# Reading a nanobody interface on a DUF721 protein

The surface this nanobody covers is mostly helical, with a short stretch of loop, and mixes hydrophobic side chains with polar and charged ones. It belongs to a DUF721 domain-containing protein from Balneolaceae.

Target sequence: MRFDTPKSLSSVLEEFIEKFPQKRKLKQGMILSAFAEVVGERMASEVEDLHFEGTKLAIKVKHPSWRAEIHANRFSIAKRLNSKVKGDVVSDIIVRS

Starting nanobody: QVQLQESGGGLVQPGGSLRLSCAASGRTFDILMMSWFRQAPGKEREFVATAFWKSNETFYADSVQGRFTVSRDNAKNTVYLQMNSLKPEDTAVYYCAIIVKDDSGEYSIYWGQGTQVTVSS

Here is the predicted structure of the unmutated complex.
Amino acid sequence: MRFDTPKSLSSVLEEFIEKFPQKRKLKQGMILSAFAEVVGERMASEVEDLHFEGTKLAIKVKHPSWRAEIHANRFSIAKRLNSKVKGDVVSDIIVRS
Amino acid sequence: QVQLQESGGGLVQPGGSLRLSCAASGRTFDILMMSWFRQAPGKEREFVATAFWKSNETFYADSVQGRFTVSRDNAKNTVYLQMNSLKPEDTAVYYCAIIVKDDSGEYSIYWGQGTQVTVSS
């Protein structure tokens, strides 16, 4: 018979994050995973590549109108992404062709 | 909902090598990363290495940098830890951990039961 630990799943996740030496990288990965939720599937489907350059999120989009849309909303997008990980992980968004 | 099975642990002489495997099964739709941790008797669990699932990024604790290599096989939902130049201080139970995004969009962590690695002193 297995004895259950008193820790909740939330407590286990917090313990893991606390022991992870590069918390920023972990949160950056979570942001990449959450991107489509924030910008919507239509905008996300136009993104060719998404990666971090330091603290800046680089978004590669071929279509000029979508690049303009992302750029115009870059601060709102960054704020919403940061709220998903409860941190100031994204400092800026850079839109590239 | 996610099960992890470690294998490959054992007894090895100092300077030897071991390769650990950890296979994930169940609801593994959106894996963020798989990681290795270890816990020696009387010590807290410590980070060893991690592989991100959607990038080529890997990270290592300073104590294992250059000796251990983490790799993954995304088709098998499996992470590996190649441990070379093993030292007595590497003796520990090695745990696999996975972070997945669940159906509700929340991140969850699952842990394996661990596999014992013993490096004779």

Every structure and verdict here comes from a computed prediction of the interface, not from measurement. Residues are numbered sequentially along each chain, without an antibody numbering scheme. Each candidate carries one or two swaps and is compared with the template, the best design so far.

## Around target Phe16 and the adjoining loop

Does Phe59Lys + Ile99Thr weaken or strengthen binding to the target? It is predicted to weaken it, so the template stays. Binder Phe59 in CDR2 lies against target Gln22 and Lys25, and Ile99 in CDR3 meets target Phe16. The candidate has no reliable modelled placement. Repulsion between lysines or poorer hydrophobic packing by threonine could be responsible.

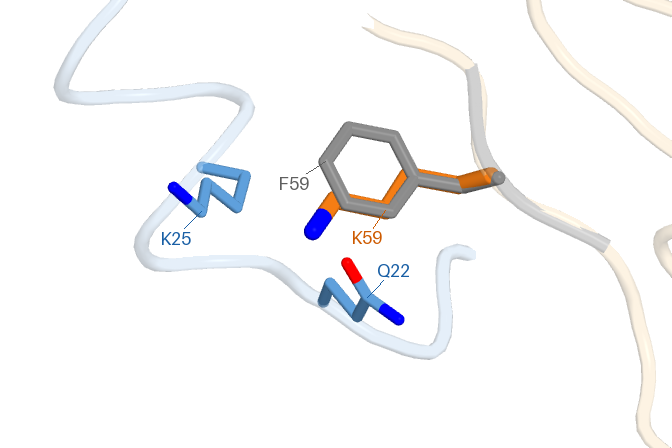
Phe59Lys is overlaid on the template's pose near target Gln22 and Lys25, with the old side chain gray, the new one orange and target residues blue. Here and below, any dashes link polar atoms that lie close in one sampled model; the description keeps to bonds found in a majority of the models.

Can I order Phe52Leu + Ile99Gln without worrying about losing binding? No, predicted binding drops. Binder Phe52 in CDR2 rests on target Leu26, and Ile99 on target Phe16. The pair removes a ring and brings an amide to a nonpolar patch. Either may hurt, but the new contacts are uncertain.

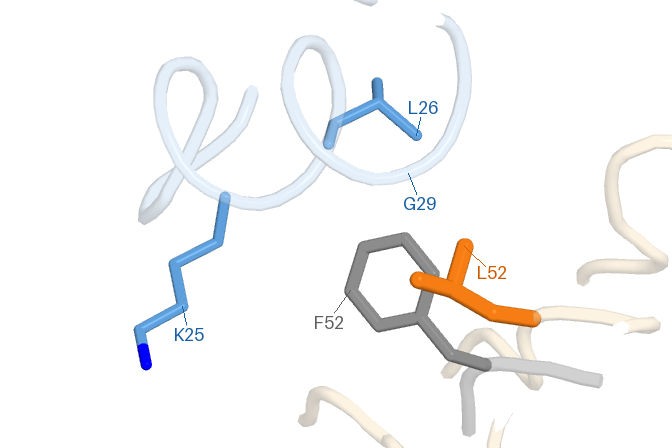
Phe52Leu is shown with target Lys25, Leu26 and Gly29.

Does the Ser35Ile candidate show enhanced affinity over the template? No, its predicted affinity is diminished. Binder Ser35 in CDR1 only grazes target Phe16 and Phe20. Isoleucine suits aromatic neighbours in principle, yet no dependable complex emerges, perhaps because a branched side chain lacks room.

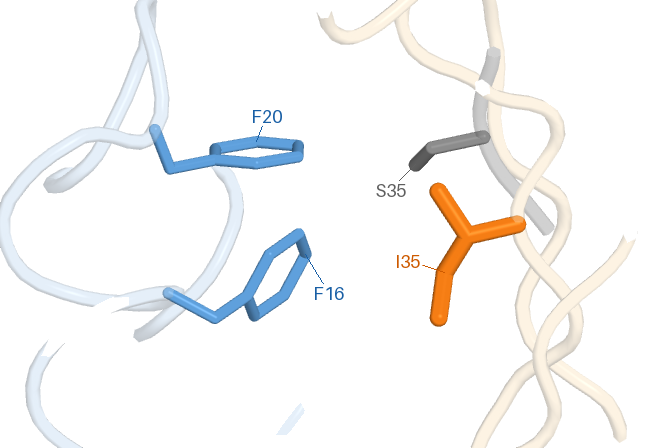
Ser35Ile appears beside target Phe16 and Phe20.

## CDR3 and the target helices

Could Glu57Asp + Lys101Leu give the binder a tighter hold on the target? Yes, the modelled hold is tighter, and this becomes the template. Binder Lys101 gives up a salt bridge to target Glu37 and a hydrogen bond to the backbone of target Ser33, while leucine settles against target Ala34. Binder Gly105 gains a backbone hydrogen bond to target Lys84. In CDR2, Glu57 brushes target Lys25, whereas Asp57 has no consistent partner here. The new contacts may outweigh the old, though neither swap is tested alone.

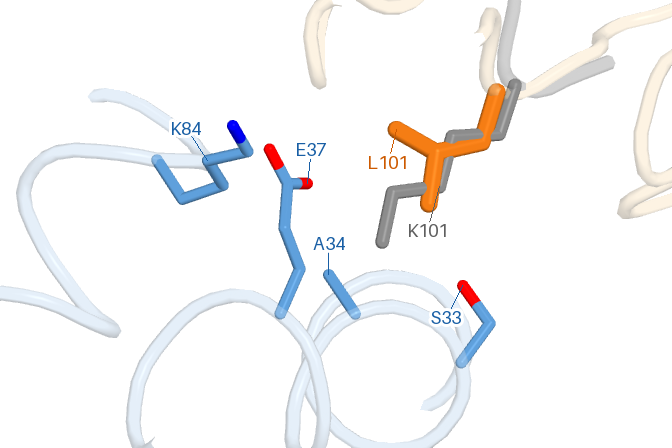
Lys101Leu is shown with target Ser33, Ala34, Glu37 and Lys84.

Is Ser35Ile + Gly105Asn harmful or helpful to the complex? It is predicted to be very harmful. Binder Ser35 skims target Phe16 and Phe20, and Gly105 bonds to target Lys84; their replacements cannot be placed reliably. Ser35Ile is already unfavorable alone, and asparagine may add strain where the loop benefits from glycine's flexibility.

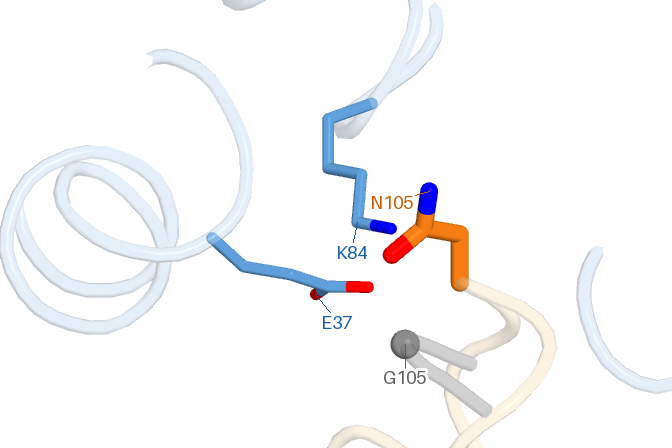
Gly105Asn is overlaid on the template's pose near target Glu37 and Lys84.

Does Gly105Leu weaken or strengthen binding? It weakens predicted binding. Leucine keeps the backbone bond to target Lys84 and adds packing against target Glu37, but binder Tyr107 loses its hydrogen bond to target Ser33. The extra bulk may disturb the neighbouring stretch of CDR3.

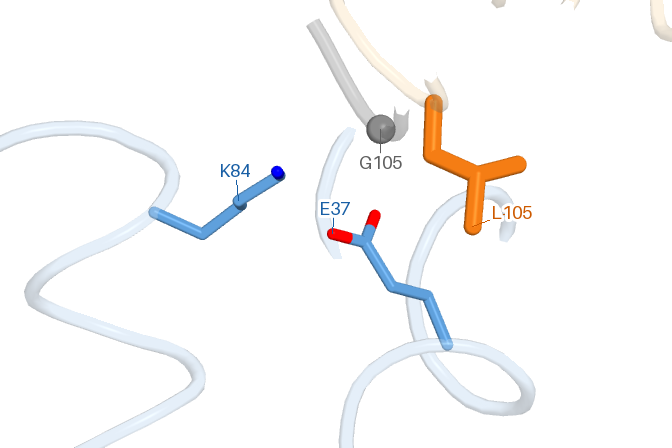
Gly105Leu appears with target Glu37 and Lys84.

Can I order Ile99Asn and expect to keep binding? No, binding is predicted to fall. Binder Ile99 nestles against target Leu13 and Phe16, while the asparagine candidate finds no convincing position. The two side chains are similar in size, so this lone swap suggests a cost to burying a polar amide here.

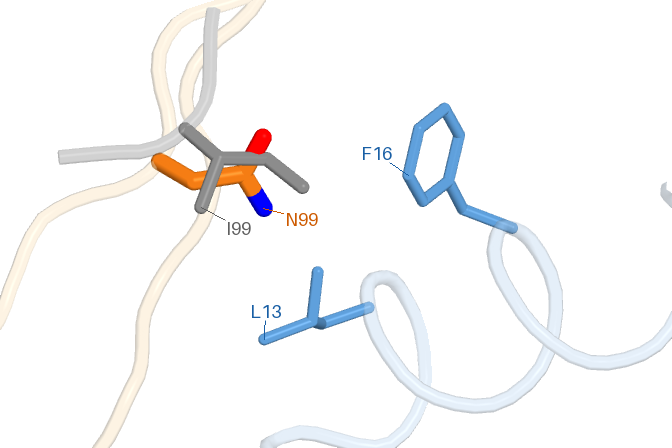
Ile99Asn is shown beside target Leu13 and Phe16.

Does Gly105Pro show enhanced affinity over the template? No, computed affinity is greatly diminished. Binder Gly105 reaches target Lys84 through its backbone. Proline restricts backbone angles and has no amide hydrogen, which could disrupt that arrangement, although the model is too uncertain to show how.

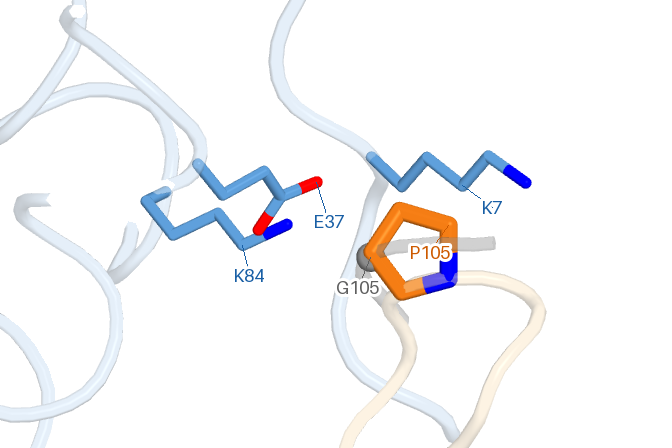
Gly105Pro appears with target Lys7, Glu37 and Lys84.

Could Ala97Phe + Tyr107Ile give the binder a tighter hold? No, a looser hold is predicted. Binder Ala97 scarcely reaches target Phe16. Binder Tyr107 lies against target Leu13, Met30 and Lys84, and hydrogen-bonds to target Ser33 and the Met30 backbone. Without a trustworthy new pose, crowding at 97 and loss of the ring at 107 both remain plausible causes.

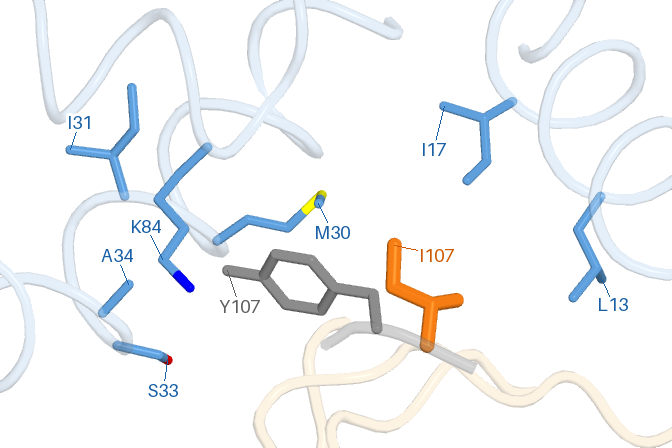
Tyr107Ile is shown among target residues including Leu13, Met30, Ser33 and Lys84.

Is Ile99Met + Tyr107Lys harmful or helpful to the complex? It is very harmful in the prediction, which offers no credible placement. Binder Ile99 and Tyr107 together cover target Leu13, Phe16 and Met30. Flexible replacements may fit that surface poorly, and lysine could also repel target Lys84.

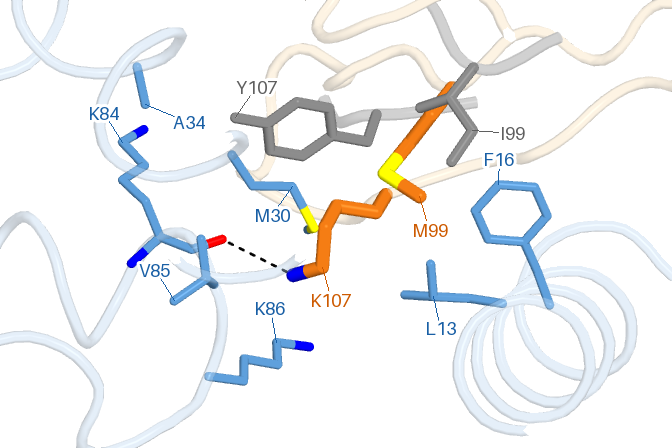
Ile99Met + Tyr107Lys appears with target residues including Leu13, Phe16, Met30 and Lys84.

Does Leu101Thr weaken or strengthen binding? It is expected to weaken it. Binder Leu101 leans on target Ala34, a small nonpolar residue. The shorter, more polar threonine may cover it less well, though its contacts cannot be established.

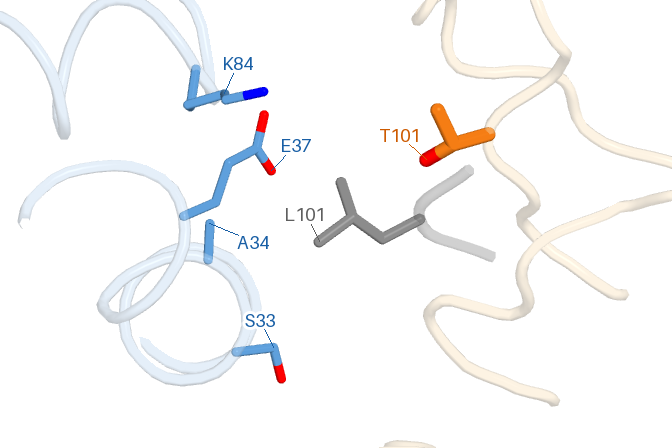
Leu101Thr is shown with target Ser33, Ala34, Glu37 and Lys84.

Can I order Tyr107Phe without worrying about losing binding? Yes, predicted binding improves, and the swap joins the template. Removing the hydroxyl eliminates the hydrogen bonds to target Met30 and Ser33. The ring stays on Met30 and trades target Leu13 and Lys84 for packing against Ser33 and Ala34. Binder Ile99 gains target Leu26, binder Leu101 moves from target Ala34 to Ser33, and binder Phe52 loses target Gly29. The ring seems to matter more than the hydrogen bonds.

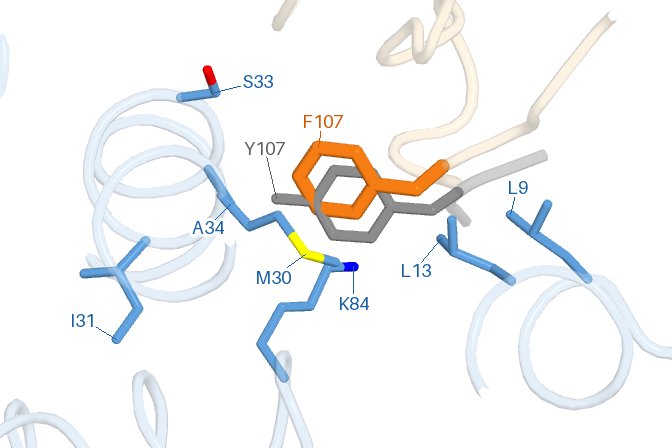
Tyr107Phe appears among target residues including Met30, Ser33 and Ala34.

## The three CDRs around target Leu26 and Met30

Does Phe52Leu + Phe107Met show enhanced affinity over the template? No, predicted affinity is sharply diminished. Binder Phe52 covers target Lys25 and Leu26, while Phe107 covers target Met30, Ser33 and Ala34. Replacing both rings leaves the pose unresolved, possibly because too much packing surface disappears at once.

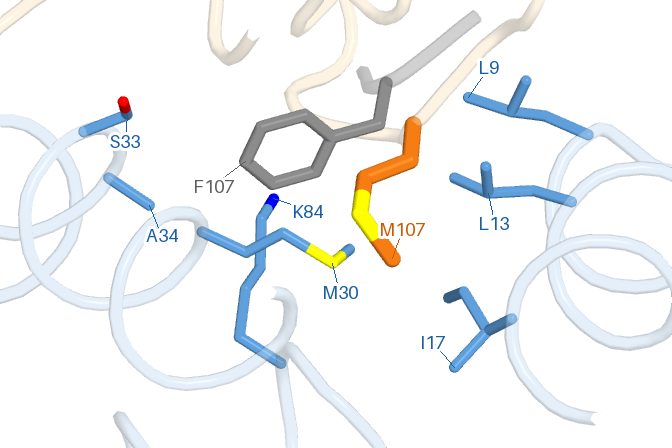
Phe107Met is overlaid on the template's pose near target Met30, Ser33 and Ala34.

Could Leu32Val give the binder a tighter hold? Yes, a much tighter one is predicted, making this the template. In CDR1, valine touches the same target residues as leucine, Gly29 and Met30. The differences lie elsewhere: binder Lys54 gains target Leu32 and Ser33, binder Leu101 regains target Ala34, and binder Phe107 releases target Ser33. A shorter side chain may let the surrounding loops sit closer to the helix.

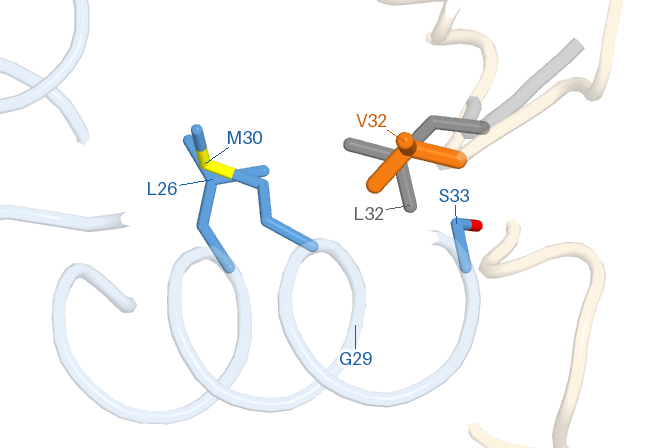
Binder Leu32Val is shown with target Leu26, Gly29, Met30 and Ser33.

Is Asp30Ile + Phe52Met harmful or helpful to the complex? It is predicted to be helpful, and both swaps carry forward. In CDR1, Asp30 hardly meets target Ser33, whereas isoleucine rests against it. Binder Met52 keeps the contact with target Leu26 but drops Lys25. Added nonpolar packing at 30 may explain the gain, though the two contributions cannot be separated.

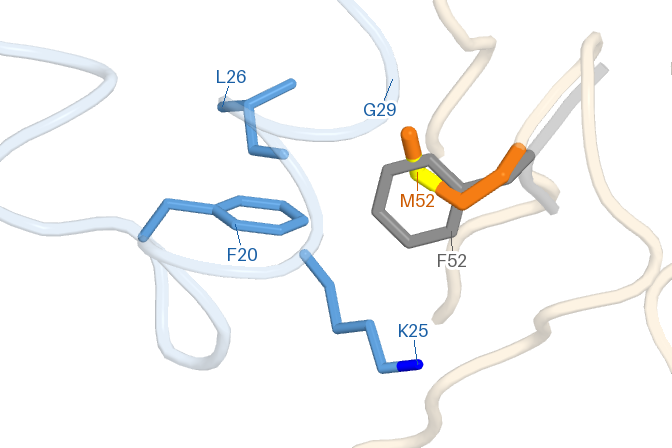
Phe52Met appears with target Phe20, Lys25, Leu26 and Gly29.

Does Phe107Met alone weaken or strengthen binding? It greatly weakens predicted binding. In this template, binder Phe107 contacts target Met30 and Lys84. Methionine instead meets target Ile17, Leu26 and Met30, and the binder shifts. Binder Ile30 and Phe59 gain target Glu37 and Phe20 respectively, and binder Ile31 forms a backbone hydrogen bond to target Ser33. Meanwhile binder Val32, Phe47 and Ile99 lose target Gly29, Phe20 and Leu26 respectively. The ring probably helps set the whole binder's orientation.

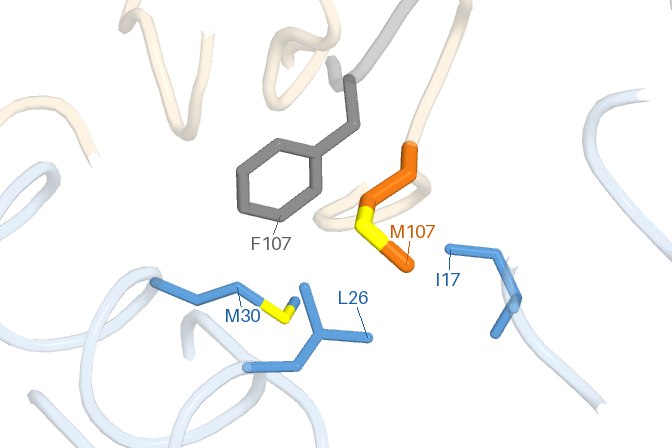
Phe107Met is shown with target Ile17, Leu26 and Met30, with the old binder overlaid on the new pose.

## The whole interface

The best design is the template formed by Asp30Ile + Phe52Met, which also carries Leu32Val, Glu57Asp, Lys101Leu and Tyr107Phe. Its interface is confidently modelled, and its predicted binding is far better than that of the starting nanobody.

Final nanobody: QVQLQESGGGLVQPGGSLRLSCAASGRTFIIVMMSWFRQAPGKEREFVATAMWKSNDTFYADSVQGRFTVSRDNAKNTVYLQMNSLKPEDTAVYYCAIIVLDDSGEFSIYWGQGTQVTVSS

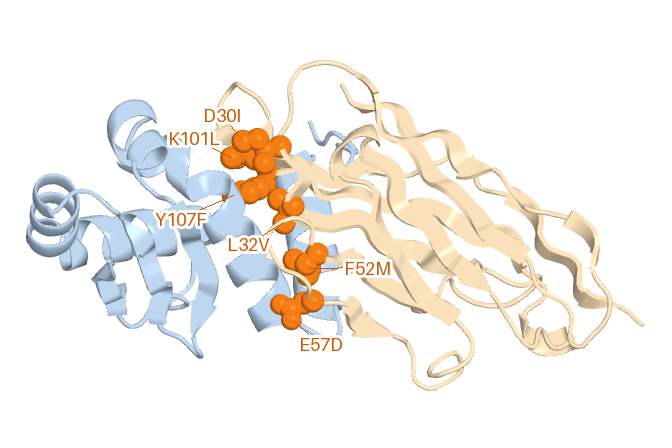
The final complex shows the target in pale blue and the binder in pale orange, with side chains that differ from the start as orange spheres.

The predictions favor a largely hydrophobic binding face. Binder Met33, Phe37, Ile99, Ile109 and Trp111 surround target Phe16, while binder Phe47 and Thr50 cover target Phe20. Of these, only 99 is varied, and every candidate replacing its isoleucine fares worse. Nearby, binder Phe59 lies against target Gln22 and Lys25, and binder Asp57 forms a salt bridge with that lysine in the final model.

Along the target helix from Leu26 to Ala34, the favored binder residues are phenylalanine at 107, compact valine at 32 and leucine at 101. Isoleucine at 30 and methionine at 52 are supported only as a pair. Glycine, bonded through its backbone to target Lys84, is preferred at binder position 105.

In the binder, the predictions argue against a polar side chain at 99, threonine at 101, isoleucine at 35, added bulk or proline at 105, and loss of the aromatic ring at 107.